# Fitting an antibody Fv to an aromatic surface of archaeal ACR

A surface rich in phenylalanine offers plenty of nonpolar area to bury, but few side-chain hydrogen bonds to fix a partner's orientation. This site on ACR, an archaeal protein, posed that problem for an antibody Fv. All structures and binding changes described here were computed, not measured.

Target sequence: MKIRFNKKSFSLDVKTVSPFGKFTGLMFKSRNTSNLLFKFHQNELCTIHSFFVFFPFLAIWLDKNNNVLEWNFVRSFTLAVTPKNSPAMLIELPLNRKNLDIFSLFVDKKETFKYL

Starting Fv: VH: EVQLVESGPALVKPTQTLTLTCSFSGFSLTEDGSMVSWIRQPPGKALEWLALIVYYDGEDYITYSSSLKTRLTISKDTSKSQVVLTMTNMDPVDTATYYCARSSEEHPELRLVFDLWGRGTLVTVSS VL: QPVLTQPPSASGTPGQRVTISCSGSSSIIRVTLVSWYQQVPGTAPKLLIYGNSKRPSGVPDRFSGSKSATSASLAISGLQSEDEADYYCAAIDYIHPFSWVFGGGTKLTVL

Predicted structure:
């Protein structure tokens, strides 16, 4: 999947979540699990949580054209993360070695190092 | 056999601190995702979740019911196979049967429900 | 905190089908999984249904669960005298302070 941020394109491997996967997300998964793609219907609630997610991840909120709208660095056991915009999609990117290059586009390496 | 057993005082006076112990056997709270919760039930009323403790990768994660969080402390002692709940400033409205319960590790959907319960212990708060 | 609403009582005769409803705000029922617990008087609750409609090992298939956008249902077919108990629906609230939310319970009487 290609996403656009600051007029640059980046390729990511993602798995589109099933209806059950929308509920569970990264809960009880290893930090080395797949990157998740969530697709939202019009007027769908987009608030996420990280309860029972035992590692930090990056939430990347996208429009219909795969442009990055906003992002959040989400720590374990965060009660609610609500986007300011009306996104069409969300990528949940676990903090792991495979994702470090993409992670560093959004979050300072000093912030991420203490969680590795 | 996997078991949970609650123990503690049957009678507590108002303002006192309640300490409840959940003794468990047949499983360990040292495996990733292992979790115990405390739940209470006032006589003739609904179940109310109080607190949880869950283990993952060398760390314990603790969450309390928001309405009671200033009064609750949960801890575990893996060497004694125990989880301990402390609740301060007891009041007659806290009279309830107190349960400890576990979530199953067998399937992701079972980790979000209580598949094994202790028998419960009735705590009465009265002068 | 969000409330899960159940009828306070239900009844049936042996062999009949009984349905117990559980309704709540869309922030709970729409977005989470519903579970059901059976509590025989004087005993601890027992898990009966998880994941809206799934049965744990050892639960008879005459117990079934379903969910719509605004409500969940427990159905008991081939009603037996041992089914006389209290039944609670439950769900996790992720948006208002985190909690397991339980319904008020339904007392089932087998006539």
């Amino acid at each position: 999947m290609k996403i656009r941020f600051n007029k640059k394109s980046f390729s990511l491997d993602v798995k589109t979540v099933s209806p059950f996967g929308k509920f569970t997300g990264l809960m009880f998964k290893s930090r080395n699990t797949s990157n998740l793609l969530f697709k939202f219907h019009q007027n769908e609630l987009c608030t996420i949580h990280s309860f029972f997610v035992f590692f930090p991840f990056l939430a990347i909120w996208l429009d219909k054209n795969n442009n990055v709208l906003e992002w959040n660095f989400v720590r374990s056991f965060t009660l609610a993360v609500t986007p300011k915009n009306s996104p069409a999609m969300l990528i949940e990117l676990p903090l792991n070695r495979k994702n470090l290059d993409i992670f560093s586009l959004f979050v300072d390496k000093k912030e991420t190092f203490k969680y590795l | 056999e996997v078991q949970l057993v609650e123990s503690g005082p049957a009678l507590v006076k108002p303002t006192q601190t309640l300490t409840l112990t959940c003794s468990f056997s047949g499983f360990s709270l040292t495996e990733d995702g292992s979790m115990v919760s405390w739940i209470r039930q006032p006589p003739g009323k609904a179940l109310e979740w109080l607190a949880l403790i869950v283990y993952y990768d060398g760390e314990d994660y603790i969450t309390y019911s928001s309405s009671l969080k200033t009064r609750l402390t949960i801890s575990k002692d893996t060497s004694k196979s125990q989880v301990v709940l402390t609740m301060t400033n007891m009041d007659p409205v806290d009279t309830a049967t107190y349960y400890c319960a576990r979530s199953s590790e067998e399937h992701p959907e079972l980790r979000l429900v209580f598949d094994l319960w202790g028998r419960g212990t009735l705590v009465t708060v009265s002068s | 905190q969000p409330v899960l609403t159940q009828p306070p009582s239900a009844s049936g005769t042996p062999g009949q089908r009984v349905t117990i409803s559980c309704s709540g705000s869309s922030s709970i029922i729409r977005v989470t999984l519903v579970s059901w617990y059976q509590q025989v008087p004087g005993t601890a609750p027992k898990l009966l249904i998880y994941g809206n409609s799934k049965r744990p090992s050892g639960v008879p298939d005459r117990f079934s669960g379903s969910k719509s956008a605004t409500s969940a249902s427990l159905a008991i077919s081939g009603l037996q005298s041992e089914d006389e108990a209290d039944y609670y629906c439950a769900a996790i609230d992720y948006i208002h302070p985190f909690s397991w939310v339980f319904g008020g319970g339904t007392k089932l009487t087998v006539l």

Numbering is sequential along each chain, and binder residues are marked VH or VL. Each trial applied one or more swaps to the parent, the best design up to that point.

## CDR-H2 and the target's aromatic loops

Trial 1 combined VH Y56N, VH Y61T and VL L33I, and predicted binding was reduced. In the parent, both tyrosines lay against target F54, VH Y61 also reached target S76 and F77, and VL L33 met target F20 and F23. The variant could not be placed reliably, but exchanging two rings for small polar groups plausibly cost packing.

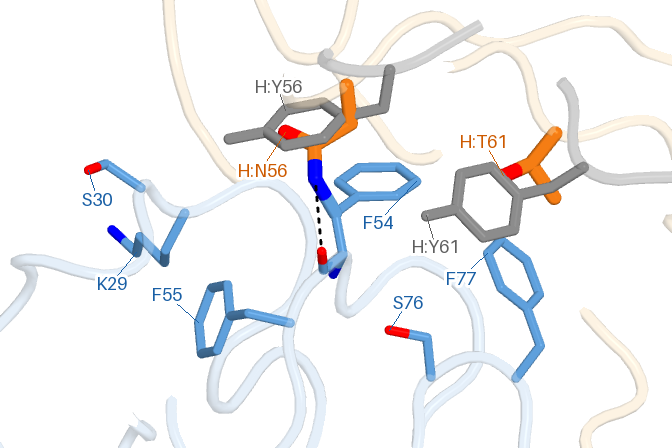
VH Y56N and Y61T (old side chains gray, new orange) with target residues including F54, S76 and F77 (blue). In every panel, a dashed line is a polar contact in that particular model; the text goes by what most predictions agree on, which may be fewer bonds.

With VH L52S in trial 2, the modelled complex seemed more loosely bound. The leucine had rested on target F52. No dependable structure emerged, though serine was probably too short and polar to cover that ring.

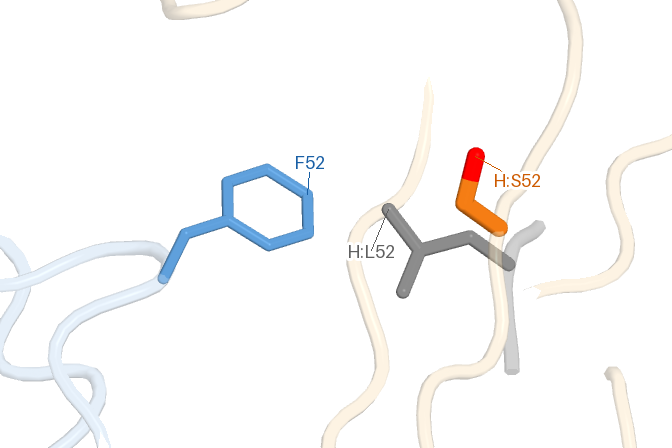
VH L52S with target F52.

## The CDR3 loops and the surroundings of target F52

Trial 3 paired VH E109G with VL F98Y, and the computed verdict was an impaired binder. VH E109 had leaned on target F20, and VL F98 on target F51 and F52. Deleting one side chain or adding a hydroxyl among nonpolar rings could each have hurt, but the new contacts were uncertain.

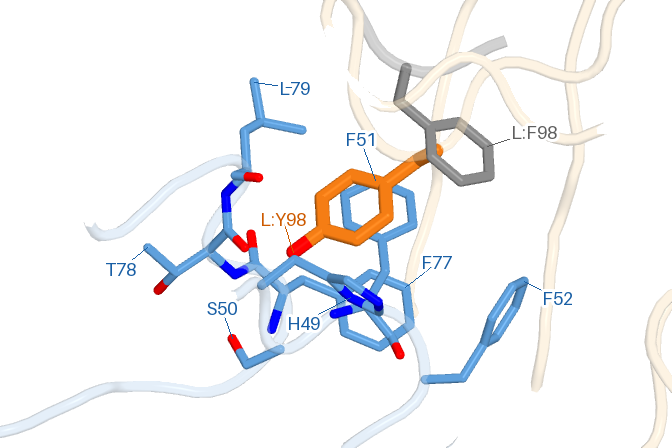
VL F98Y, laid onto the parent's pose, with target H49, F51, F52 and L79.

Carrying VH E109V, R111W and L112M in trial 4, the Fv was expected to bind more weakly than the parent. The original residues had together covered target F20, F23, M27, F28 and F52. A more hydrophobic loop was evidently not enough, and without a trustworthy pose the cause remained open.

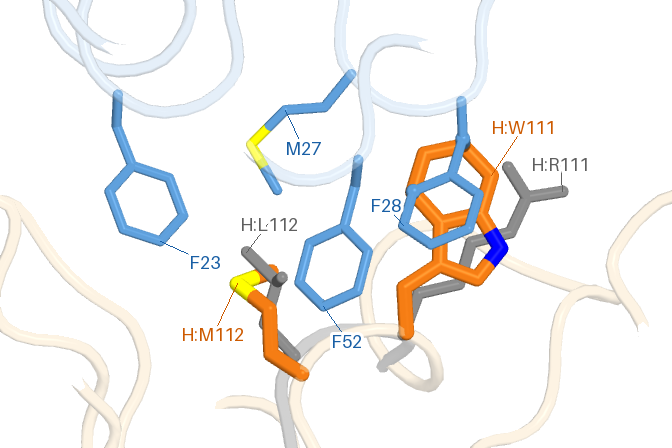
VH L112M and R111W with target F23, M27, F28 and F52.

In trial 5, VH G33D, VH L52F and VL W100G amounted to a predicted setback. VH G33 had made no stable contact, whereas VH L52 and VL W100 both pressed on target F52. Removing the indole may have left a cavity, although the variant's geometry was unresolved.

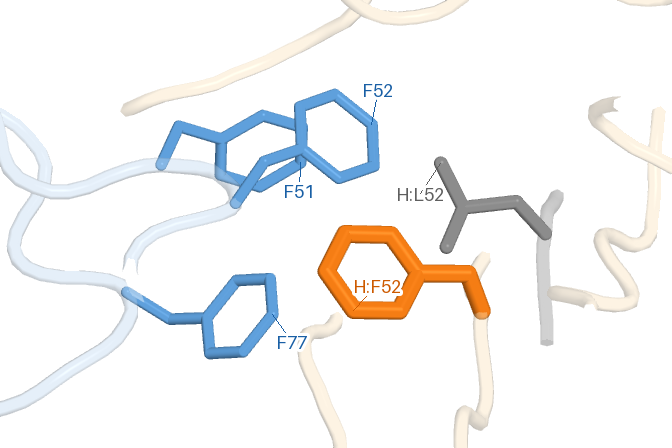
VH L52F with target F51, F52 and F77.

Applied in trial 6, VH R111Y, VL T32L and VL F98L were predicted to be detrimental. VH R111 had contacted target F28, VL T32 target F23, and VL F98 target F51 and F52. No reliable arrangement was found, leaving the loss of ring-to-ring packing at VL 98 as just one possible cause.

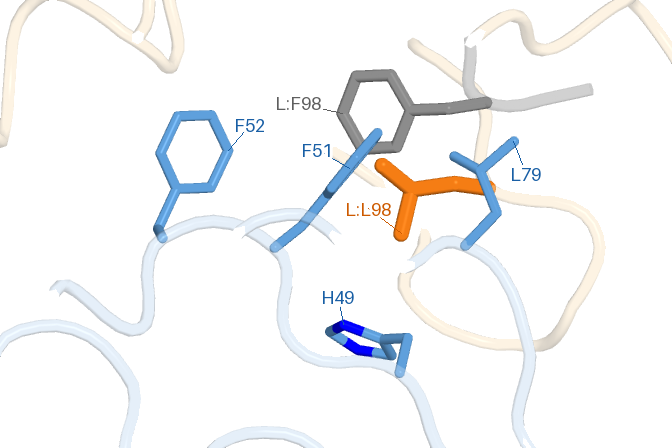
VL F98L with target H49, F51, F52 and L79.

## Around target F28 and F54

In trial 7, predicted binding after VH Y56F improved, and this variant replaced the starting design as parent. The tyrosine had touched target F54; phenylalanine kept that contact and added target F28. Because only a hydroxyl was removed, the ring presumably settled more easily between nonpolar neighbours without it.

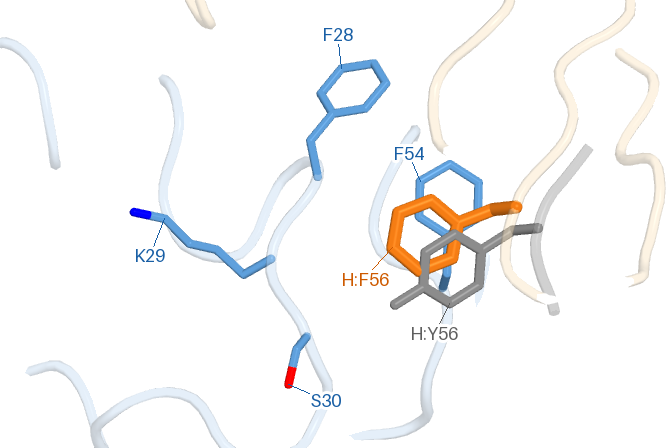
VH Y56F with target F28, K29, S30 and F54.

With VH F56L, VL Y94S and VL I95P in trial 8, the modelled complex seemed far more loosely bound. VH F56 had bridged target F28 and F54, VL Y94 had met target F23 and H49, and VL I95 had grazed target L45, T47 and A80. The variant's placement was uncertain, but losing two interface rings was a plausible explanation.

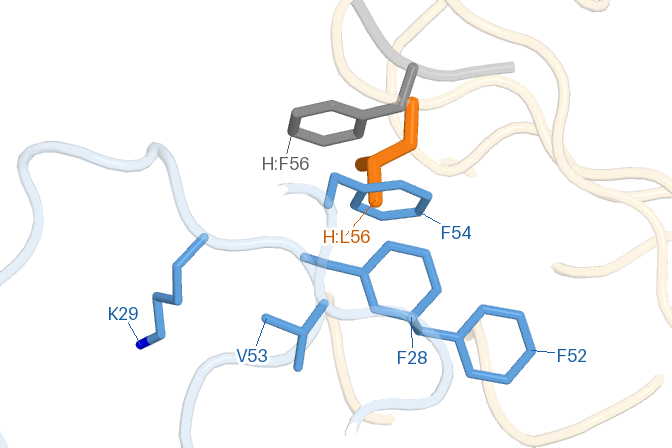
VH F56L, laid onto the parent's pose, with target F28, K29 and F54.

Trial 9 introduced VH P108I and VL V31D, giving a predicted improvement and a new parent. Proline had lacked a steady contact, whereas isoleucine reached target T24 and F28. VL 31 gave up packing against target L45 and only brushed target F23, while VH T63 picked up target F51. The branched side chain on the target's helix and adjoining loop may have helped, though neither swap was tested alone.

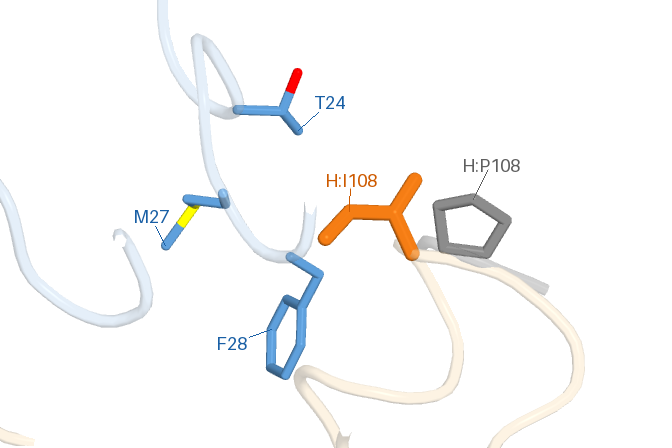
VH P108I with target T24, M27 and F28.

## The CDR-H2 and CDR-L3 flanks

Carrying VH Y61L, VL Y94L and VL F98N in trial 10, the Fv was computed to be a much weaker binder. The three rings had engaged target F54 and F77, F23 and H49, and F51 and F52, respectively. No credible pose resulted; the smaller replacements probably could not supply the same broad faces.

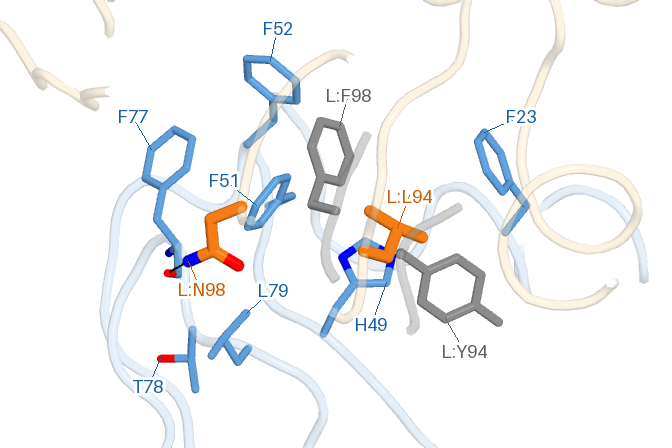
VL Y94L and F98N with target F23, H49, F51 and F52.

In trial 11, VH D57E, VH Y61W and VL T32I amounted to a predicted improvement and were carried forward. Glutamate, one methylene longer than aspartate, formed a new hydrogen bond to target S30. Tryptophan retained target F54 and F77 and added S76. Elsewhere, VH F56 gained target K29, VH I108 target F20, and VL I95 target T47. These gains apparently outweighed losses at target F23, which VL I32 only skimmed and VL I92 no longer packed against.

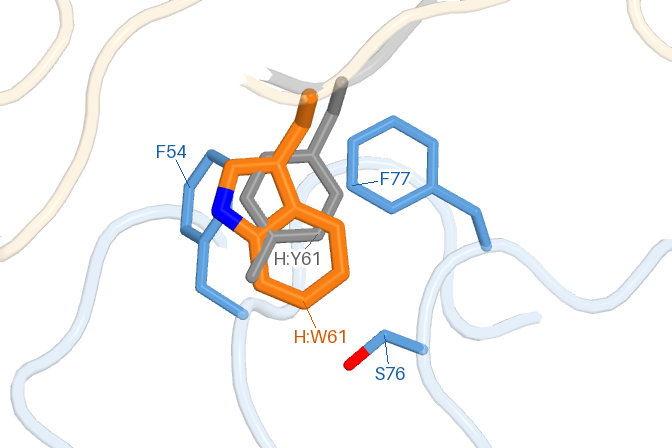
VH Y61W with target F54, S76 and F77.

Applied in trial 12, VH R111V and VL Y94L were predicted to be strongly detrimental. Valine still contacted target F28, as arginine had. Leucine kept target H49 but exchanged target M27 and F51 for F23, and VL I95 lost target T47. This suggested that the tyrosine's reach mattered, without excluding a cost from losing the arginine.

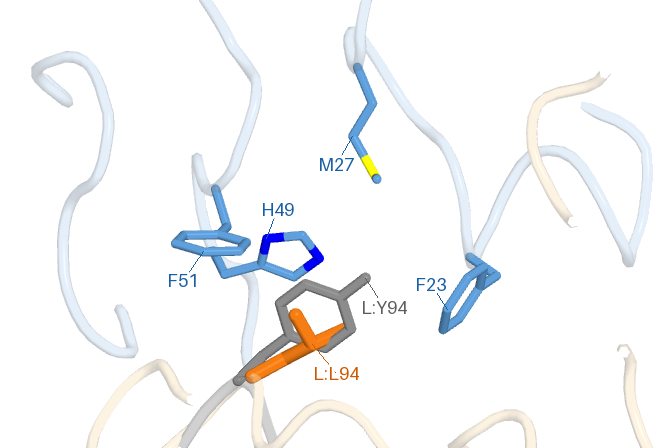
VL Y94L with target F23, M27, H49 and F51.

In trial 13, predicted binding after VH G33F, VH R111K and VL Y94Q was greatly reduced. VH G33 had lightly touched target F28, against which VH R111 lay, and VL Y94 had spanned target M27, H49 and F51. With the pose undetermined, crowding near target F28 and loss of the tyrosine both remained candidates.

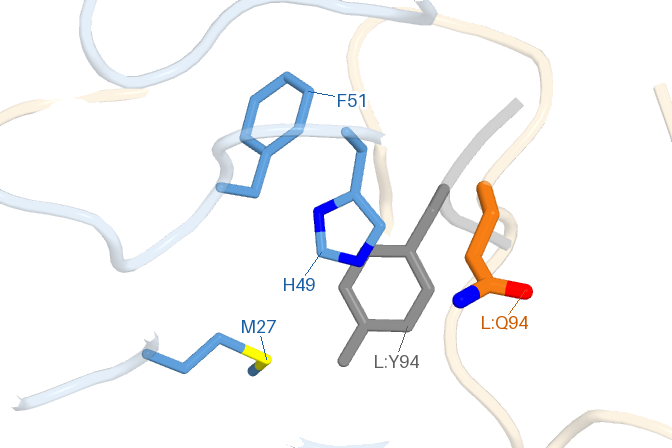
VL Y94Q, laid onto the parent's pose, with target M27, H49 and F51.

## CDR-H3 and the interface rim

With VH F56V, I108L and L112F in trial 14, the modelled complex seemed much less tightly bound. VH F56 had covered target F28, K29 and F54; VH I108 target F20, T24 and F28; and VH L112 target M27 and F52. All three stayed hydrophobic, implying that shape mattered, although no reliable structure showed how.

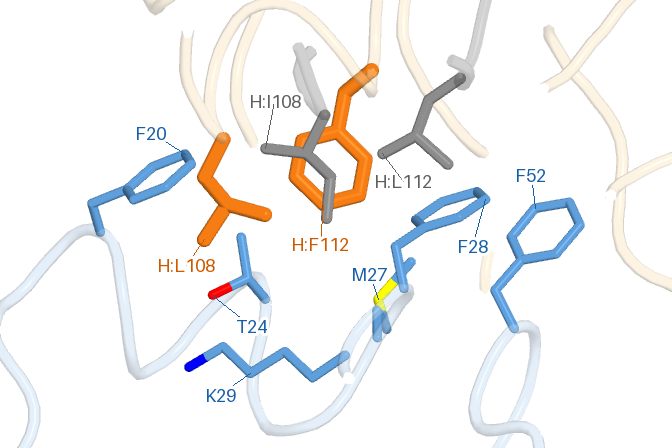
VH L112F and I108L with target F20, T24, M27, F28 and F52.

Trial 15 combined VH T30N, VH E105G and VL P97G; the computed verdict was an improved binder, and the swaps were kept. Neither VH position held a steady contact before or after, and VL 97 stayed in marginal contact with target L79. VH E57 gained packing against target S30, while VL I95 lost target T47. These contacts did not readily explain the gain.

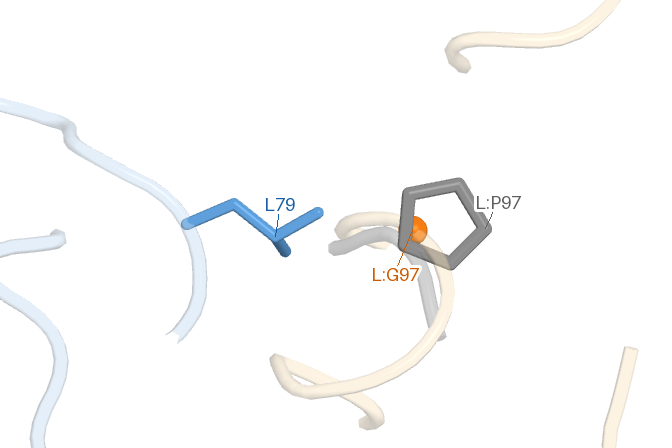
VL P97G with target L79.

## The interface as a whole

The best design came from trial 15 and was predicted to bind far better than the start, with a confidently modelled interface. It carried VH T30N, Y56F, D57E, Y61W, E105G and P108I, together with VL V31D, T32I and P97G.

Final Fv: VH: EVQLVESGPALVKPTQTLTLTCSFSGFSLNEDGSMVSWIRQPPGKALEWLALIVYFEGEDWITYSSSLKTRLTISKDTSKSQVVLTMTNMDPVDTATYYCARSSGEHIELRLVFDLWGRGTLVTVSS VL: QPVLTQPPSASGTPGQRVTISCSGSSSIIRDILVSWYQQVPGTAPKLLIYGNSKRPSGVPDRFSGSKSATSASLAISGLQSEDEADYYCAAIDYIHGFSWVFGGGTKLTVL

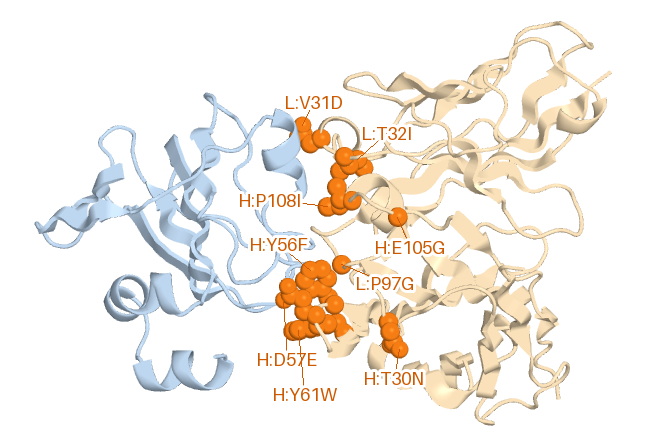
The final complex, with the target pale blue, the Fv pale orange and side chains differing from the start as orange spheres.

The predictions favored a nonpolar enclosure for target F52, built from VH M35, L52 and L112 and VL F98 and W100. They preferred phenylalanine to tyrosine at VH 56, between target F28 and F54. As parts of combined swaps, they also favored a large aromatic at VH 61, isoleucine at VH 108 along the target's helix, and a glutamate at VH 57 long enough to hydrogen-bond with target S30.

They disfavored serine at VH 52, and every combination that replaced VH E109, R111 or L112, or VL Y94 or F98, although those individual costs were not isolated. Each of the largest predicted losses removed a ring at VH 56 or VL 94. Overall, the predictions favored keeping the aromatic contacts and extending outward from them, rather than shrinking them or adding hydrophobic bulk regardless of shape.